The target is a DUF4424 domain-containing protein from Luteimonas.

Target sequence: MPVSDIARATIEGEGVALEVALSREGQGVRVDYRIRNTGAVPLLVFDRGDRHAVLTRRQLSGAVGVPALREDPGGRATLLHVARALPVPPPTVPPTPLARRVDPGTRVDGGFGFSGWLSARPRQVRWCVGIGVADEQRMFSPDATGEVQVWQADFGYADDQQVLCTPWFDMESGTFEA

Starting binder sequence: SERYVRRLRRYVRRLRRAIRRMERRSGGGDLEIALVKDLAAYVQKFLDKSVDVLSERNLRRFVEYLDSAVDELERRNR

Co-folded model of the target and the binder:
């Protein structure tokens, strides 16, 4: 069996566990993940991009979205799948968040590759994902035309979601920082 | 909260009016028209459901966002 540069971690949150595998892929990274609902209430996982991206054909309906890229100091970059705050200044059409529902005792899987660095390749990368409490009054317009059903969610989730982040992944060594 | 509901309803009416103007100019099927229709539908769903459960701060932020976005949309479609 060939040696694989796969770094694995489990990140615990409130009623949720994120299991992740990161590896180098060309000049970028590959992220594979499982999110388990370990609590008693249904959750929303904000990994399915936004409605604007679907309408403008930058992503397929129901697909894992393209993460947002935030360049951090020290050659670091954070990839974000979160319910995003309303933009400032506003565009005329905001990026309405799209989410997966995860019922208690169940889990969802996903994965994505990313290599769209704005500057040079970062030395370290992490991935962050937003998790909300599923509230029927804050989610609407379910869409099952893709492989998975997704929900639109209100913009207030940007303030209310918990955000789980992987450790820093070192692009030179292919391991998480100790 | 009643004042934010009134303002949101006014934004839906303004968005629908803008859509009708855009449709008269270019006909149906335009991407920009689809995007504005999606926004109008979203604001309507927000009024139907989320307005009852969100904080005053979040309601204020959404109304302020729409005020700027709808003003710009109307300016572009003079």
């Amino acid at each position: 069996m060939p040696v694989s540069d796969i770094a694995r971690a489990t990140i615990e949150g409130e009623g949720v566990a994120l299991e992740v595998a990161l590896s180098r892929e060309g000049q970028g990274v590959r992220v594979d993940y499982r999110i388990r609902n370990t609590g008693a209430v249904p959750l929303l996982v904000f990994d399915r991009g936004d409605r604007h991206a679907v309408l403008t054909r930058r992503q397929l309906s129901g697909a894992v979205g393209v993460p947002a890229l935030r360049e951090d100091p020290g050659g670091r970059a954070t990839l974000l799948h979160v319910a995003r705050a309303l933009p400032v200044p506003p565009p005329t059409v905001p990026p309405t968040p799209l989410a997966r529902r995860v019922d208690p005792g169940t889990r969802v899987d996903g994965g994505f590759g990313f290599s769209g660095w704005l500057s040079a390749r970062p030395r370290q990368v992490r991935w962050c994902v937003g998790i909300g409490v599923a509230d029927e009054q804050r989610m609407f317009s379910p869409d099952a035309t893709g492989e998975v059903q997704v929900w639109q969610a209100d913009f207030g989730y940007a303030d209310d979601q918990q955000v789980l982040c992987t450790p820093w992944f070192d692009m030179e060594s292919g391991t998480f920082e100790a | 909260s009643e004042r934010y509901v009134r303002r949101l309803r006014r934004y839906v009416r303004r968005l629908r009016r803008a859509i009708r103007r855009m449709e008269r100019r270019s006909g149906g099927g335009d991407l920009e028209i689809a995007l504005v229709k999606d926004l109008a539908a979203y604001v309507q769903k927000f009024l139907d459901k989320s307005v009852d459960v969100l904080s005053e701060r979040n309601l204020r932020r959404f109304v302020e966002y729409l005020d700027s976005a709808v003003d710009e949309l109307e300016r572009r479609n003079r």

All structures and binding outcomes here are a model's predictions, not laboratory measurements.

What happens when the binder takes L35→F and R61→V? L35, in its second helix, rests against the target's H52, L55, T56 and V93, while R61, in its third, forms a salt bridge with the target's D159.

Result: Predicted binding is much weaker, and the model cannot place the binder reliably. Phenylalanine may crowd the leucine's niche, and valine cannot form the salt bridge, but their effects cannot be separated.

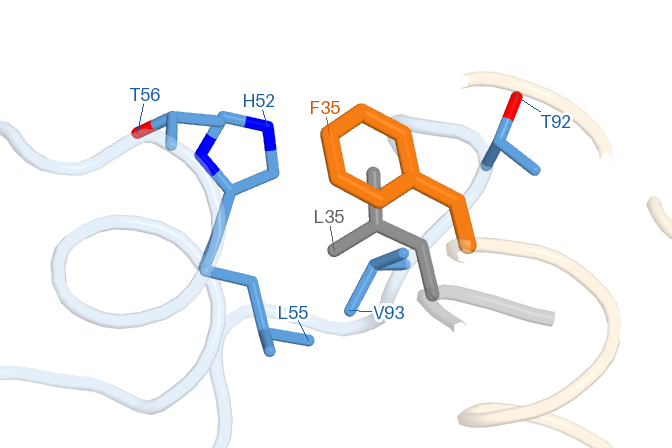
The binder's L35→F beside target H52, L55, T56 and V93, with the old side chain gray, the new one orange and target residues blue. The close-ups each come from a single predicted structure, whose polar contacts are dashed; the description keeps to bonds found in a majority of the models.

How does the starting design respond to K45→R and V53→A, both in its second helix? K45 lies against the target's F140, and V53 against its Q137 and R138.

Result: By the model, this variant is less likely to bind. R45 keeps F140 and adds a hydrogen bond to target S141, and A53 keeps its neighbors, but binder F62 loses target L86. Alanine may cover less surface than valine, though the contacts give no clear explanation.

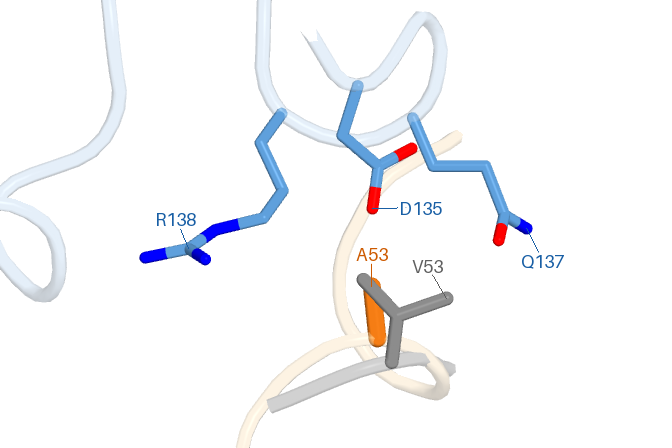
V53→A in the binder, near target D135, Q137 and R138.

What do D38→E and F46→H do to the same helix? D38 touches the target's L55 and R51, forming a salt bridge with the latter, and F46 sits against target D154.

Result: The model finds binding far less likely and settles on no dependable arrangement. Glutamate preserves the charge but may be too long for this spot, while histidine puts a more polar ring in place of a hydrophobic one. Either could be responsible.

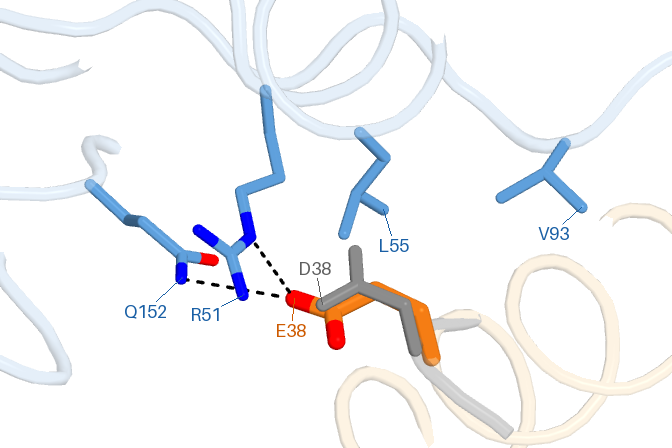
Binder mutation D38→E with target R51, L55, V93 and Q152.

How does the binder fare with V53→H and R61→M? V53 normally meets the target's Q137 and R138, and R61 pairs with the target's acidic D159.

Result: Predicted binding weakens. H53 retains only Q137, M61 merely grazes target L86, and binder D38 packs less against target R51. The missing salt bridge and reduced contact with the target's loop are both plausible costs.

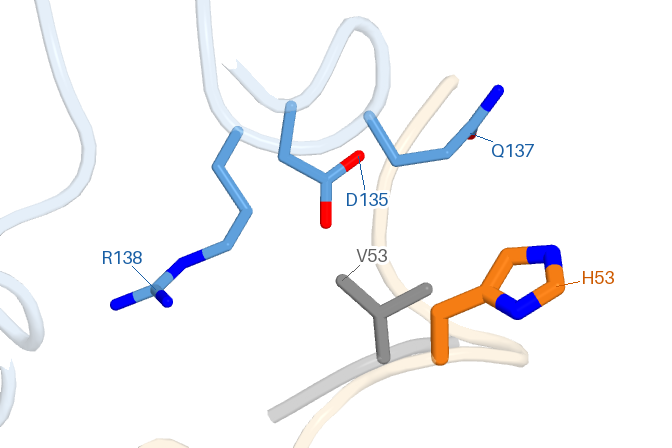
The binder's V53→H next to target D135, Q137 and R138.

What follows from Y65→L and E72→T in the binder's third helix? Y65 spreads across the target's L86, P87, P90, P91 and P94 and hydrogen-bonds to the P91 backbone. E72 has no lasting contact with the target.

Result: This variant is much less likely to bind, by the model, and its position on the target is uncertain. Y65→L is the likelier cause: aromatic rings stack well on prolines, and leucine offers neither a ring nor a hydroxyl.

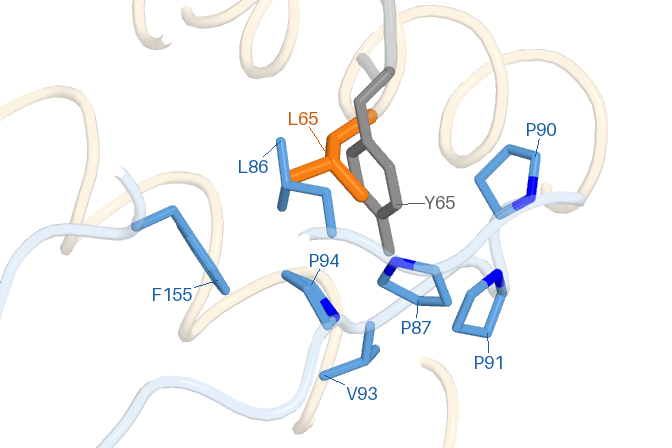
Y65→L, with the variant overlaid on the earlier design's pose, among target L86, P87, P90, P91 and P94.

What is the effect of L39→F with K45→N? In the binder's second helix, L39 touches the target's P94 and K45 its F140.

Result: Predicted binding is stronger, and both mutations carry forward in the best design so far. F39 reaches target V93 as well as P94, while N45 keeps F140 and hydrogen-bonds to target S141. Binder D38 gains a hydrogen bond to target Q152, and binder Y42 now meets Q152 and A153. Broader hydrophobic contact may help. The S141 bond alone is no guarantee, since the K45→R variant also makes it.

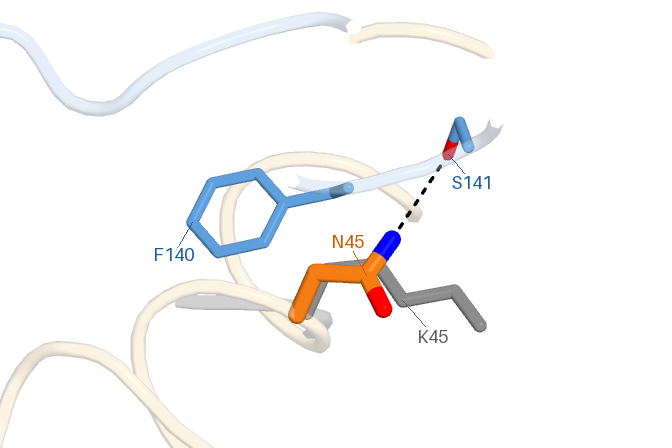
Binder K45→N alongside target F140 and S141.

How does this updated binder respond to L35→V and F62→K? L35 nestles among the target's H52, L55, T56 and V93, and F62, in the third helix, lies against target L86 and F155.

Result: Predicted binding falls sharply, with no trustworthy placement of the binder. Valine may be too short to fill the leucine's space, and lysine brings charge to a hydrophobic patch.

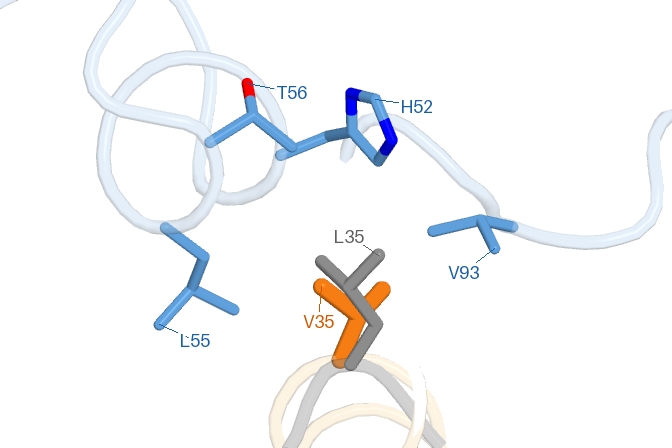
L35→V in the binder, surrounded by target H52, L55, T56 and V93.

What about A69→G and E72→N, toward the end of the binder's third helix? A69 rests on the target's T92, which E72 only brushes.

Result: The model rates this variant less likely to bind. Neither new residue holds a steady target contact, and the hydrogen bonds from binder D38 to target Q152 and from binder Y65 to target P91 disappear. Glycine removes a methyl group and may loosen the helix.

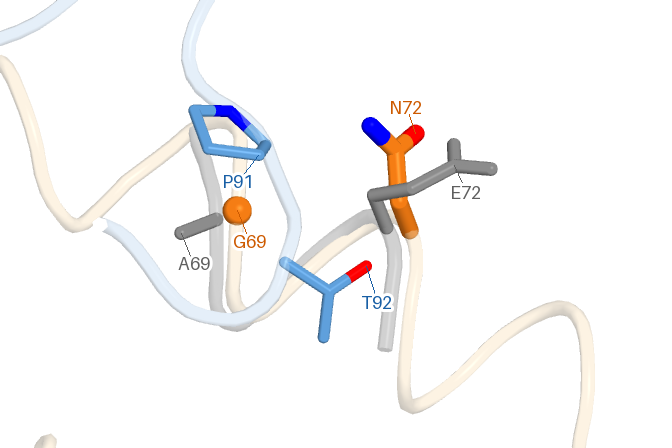
The binder's A69→G and E72→N near target P91 and T92.

What happens with Y42→F and R61→E? The binder's Y42, midway along the second helix, contacts target T96, F140, Q152, A153 and F155 and hydrogen-bonds to the backbones of A153 and F155. In this design, R61 lightly touches target L86.

Result: Binding is predicted to be far weaker. F42 contacts T96, F140 and D154 of the target but has no hydroxyl for the backbone bonds, and E61 puts negative charge beside the target's D159. Lost hydrogen bonding and repulsion could each contribute.

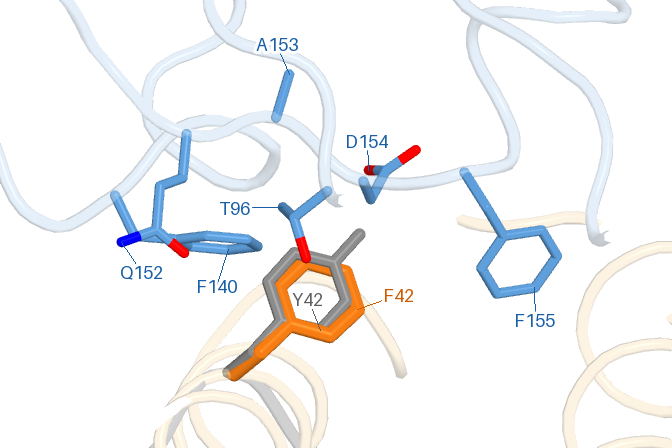
Binder Y42→F with target T96, F140, Q152, A153, D154 and F155.

How do L35→E and L54→R affect the binder? L35 occupies its niche by target H52, L55, T56 and V93. L54, in the loop between the second and third helices, leans on target R138 and D154.

Result: By the model, the variant is far less likely to bind, despite new polar contacts. E35 hydrogen-bonds to H52 but loses T56, and R54 forms a salt bridge with D154 and a hydrogen bond to the target's Q137 backbone. These gains may not repay the cost of taking charged groups out of water.

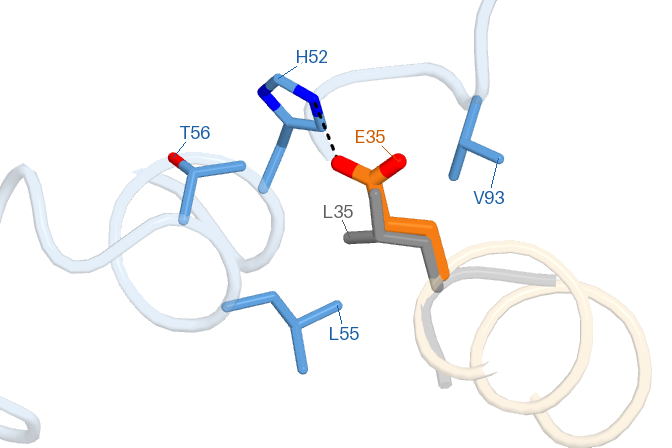
The binder's L35→E amid target H52, L55, T56 and V93.

What comes of K49→E and R76→K? K49, in the binder's second helix, hydrogen-bonds to the backbones of target E136 and M139 and lies along Q137 and F140. R76, near the binder's C-terminus, hydrogen-bonds to target T92.

Result: Predicted binding drops steeply, and no convincing complex emerges. The charge reversal is the more probable cause, because lysine can donate hydrogen bonds to backbone carbonyls and glutamate cannot, though R76→K may contribute.

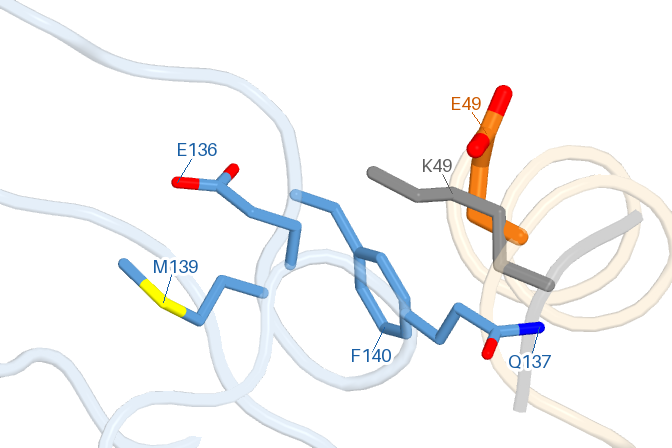
K49→E, with the variant superposed on the earlier design's pose, beside target E136, Q137, M139 and F140.

How does K49→Q fare together with L54→P? The binder's K49 holds the target's E136 and M139 backbones, and its L54 touches target R138 and D154.

Result: The model predicts much weaker binding. Q49 keeps M139 and F140 but loses E136 and Q137, and P54 scarcely reaches D154. Binder S50 also loses its backbone-to-backbone hydrogen bond with target Q137. Glutamine seems an incomplete substitute for lysine, and proline may distort the binder's loop.

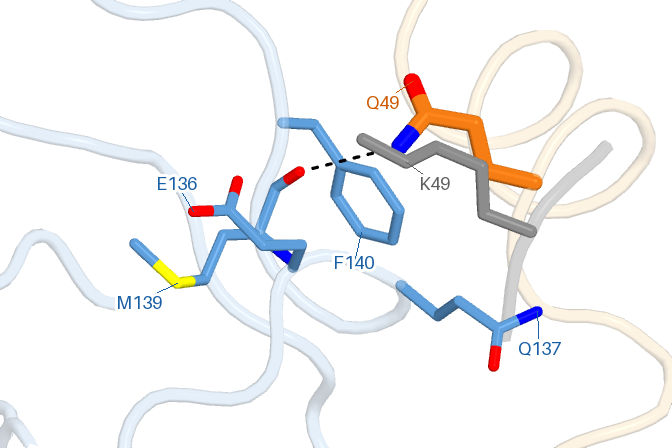
Binder K49→Q facing target E136, Q137, M139 and F140.

What do V53→N and Y65→F do? The binder's V53 sits against target Q137 and R138, while Y65 covers the target's proline-rich loop and hydrogen-bonds to its P91 backbone.

Result: The variant is less likely to bind, according to the model. F65 preserves the packing but not the hydrogen bond, and N53 only skims target D135, Q137 and R138. The decline is smaller than in the Y65→L variant, suggesting that the ring itself is valuable, although the accompanying mutations differ.

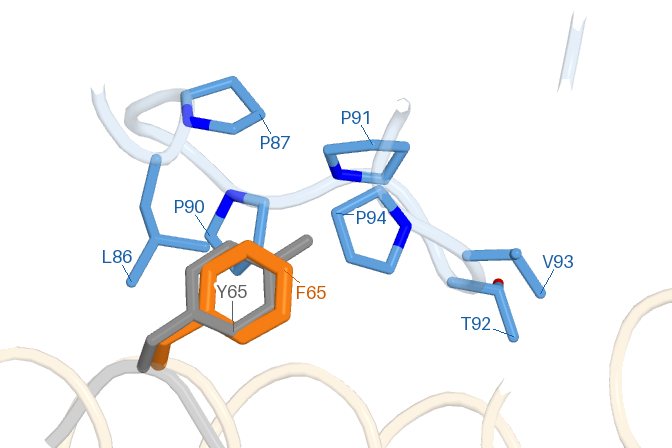
The binder's Y65→F over target L86, P87, P90, P91 and P94.

What is the outcome of V36→L with F62→E? V36, in the binder's second helix, is just in reach of target V93, and F62 packs against target L86 and F155.

Result: Predicted binding is far weaker, and the model offers no reliable pose. The F62→K variant also fares badly, so this hydrophobic patch appears to disfavor either charge, though neither mutation is tested alone.

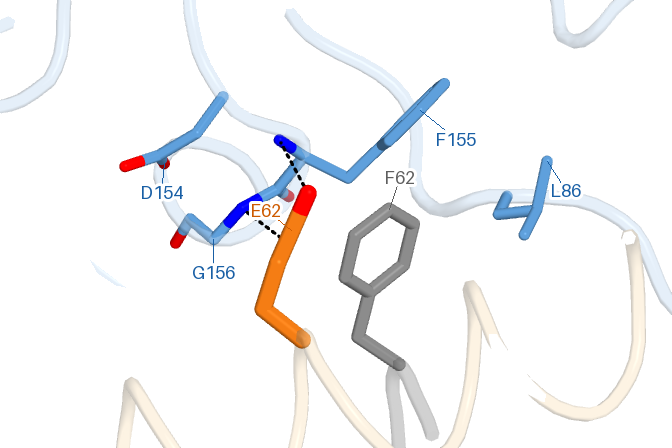
F62→E in the binder, near target L86, D154, F155 and G156.

How does the binder respond to F46→I and S68→V? F46, in its second helix, touches target D154, and S68, in its third, makes glancing contact with target P90.

Result: By the model, this variant is more likely to bind, so both mutations join L39→F and K45→N in the best design so far. I46 contacts target F140 and F155 as well as D154, and V68 settles against P90. Binder L54 and N58 also gain F155, although D38 and Y42 lose some contacts. Branched hydrophobic side chains may fit these surfaces better, but the credit cannot be divided.

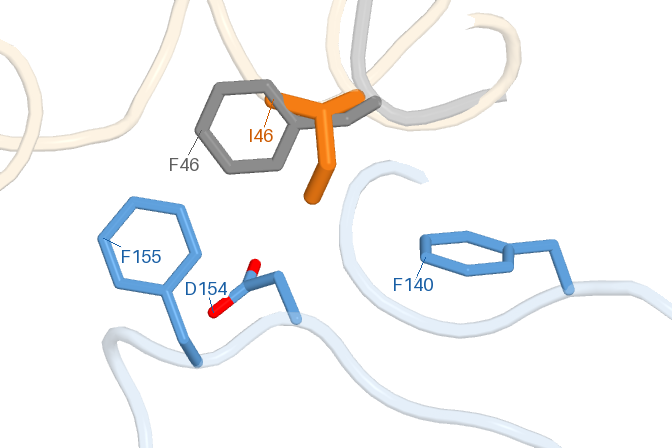
Binder F46→I with target F140, D154 and F155.

What do G28→A and N58→K bring to this design? G28 sits in a binder loop without steady target contact, and N58, early in the third helix, touches target F155.

Result: Predicted binding is essentially unchanged, and neither mutation is kept. A28 still makes no lasting contact. K58 keeps F155, reaches target G156 and D159 and forms a salt bridge with D160. The contacts do not explain why this brings no clear gain.

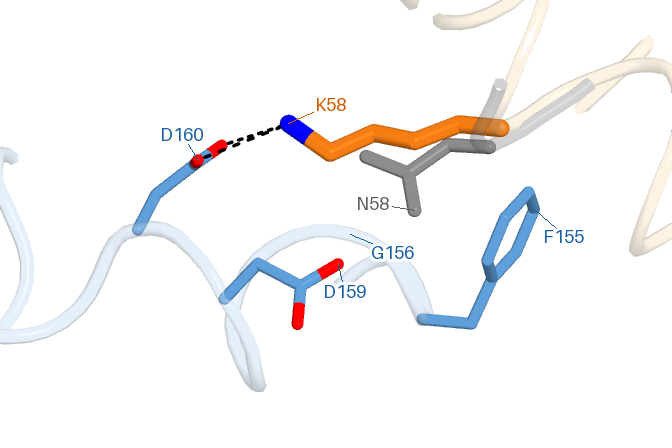
The binder's N58→K beside target F155, G156, D159 and D160.

What happens with L31→G and V53→M in the binder's second helix? L31 lightly brushes target L55 and T56, and V53 contacts target Q137 and R138.

Result: The model finds the variant about as likely to bind, so the best design so far stands. G31 lets go of the target, M53 keeps both neighbors, and binder D38 regains its hydrogen bond to target Q152. L31 seems peripheral, and methionine apparently supplies enough nonpolar surface to replace valine.

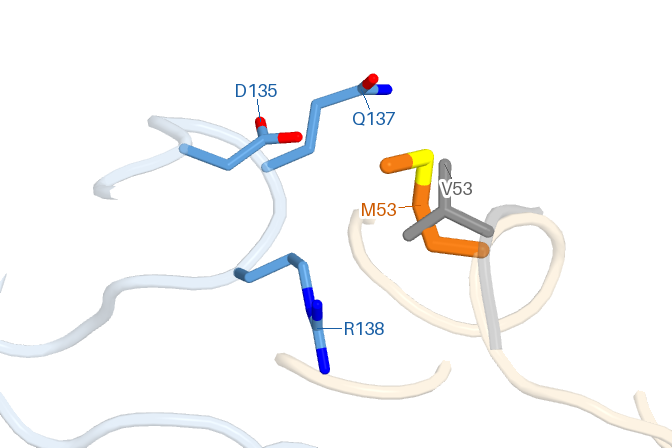
Binder V53→M near target D135, Q137 and R138.

How do Y65→S and R76→Y play out in the binder's third helix? Y65 lies across target L86, P90, P91 and P94, hydrogen-bonding to the P91 backbone, and R76 hydrogen-bonds to target T92.

Result: Predicted binding is much weaker. S65 touches only L86, and Y76 finds no stable partner. A hydroxyl without the ring leaves the prolines uncovered, which probably accounts for much of the decline, though the T92 bond is lost too.

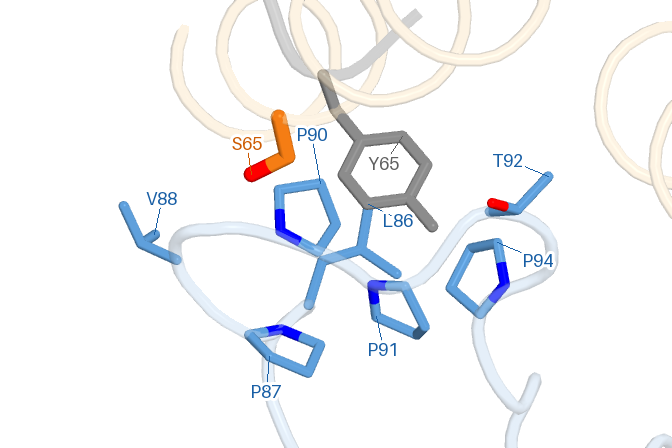
The binder's Y65→S with target L86, P87, P90, P91 and P94.

The best design overall carries L39→F, K45→N, F46→I and S68→V. The model is confident in its interface and predicts stronger binding than for the starting design.

Final binder sequence: SERYVRRLRRYVRRLRRAIRRMERRSGGGDLEIALVKDFAAYVQNILDKSVDVLSERNLRRFVEYLDVAVDELERRNR

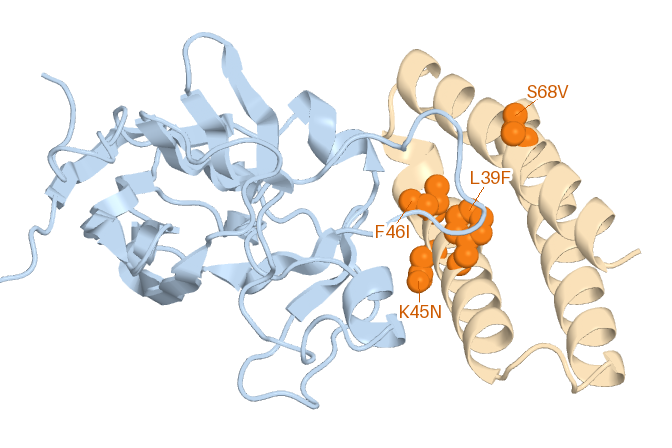
The whole final complex, with the target pale blue, the binder pale orange and side chains that differ from the start as orange spheres.

Because the mutations come in pairs, the preferences of individual positions remain inferences. The predictions favor hydrophobic side chains of the right shape: binder L35 by the target's H52, L55, T56 and V93, binder F62 on target L86 and F155, and binder Y65 across the target's prolines, with its hydroxyl bonded to the P91 backbone. They also favor binder F39 by target V93 and P94, I46 by target F140 and F155, and V68 on target P90. Valine or methionine suits binder position 53.

The favored polar contacts lean heavily on the target's backbone, with binder Y42 bonding to A153 and F155, K49 to E136 and M139, and S50 to Q137. Around them, binder D38 pairs with target R51, R61 with target D159, and N45 with target S141.

The predictions argue against charge at binder positions 35 and 62, resizing L35, replacing L54 with arginine or proline, and placing an acid at 49 or 61. They also discourage removing either interface tyrosine's hydroxyl and, still more at position 65, the ring. For this target, an added salt bridge does not ensure stronger predicted binding; the model favors close hydrophobic packing that preserves the backbone hydrogen bonds.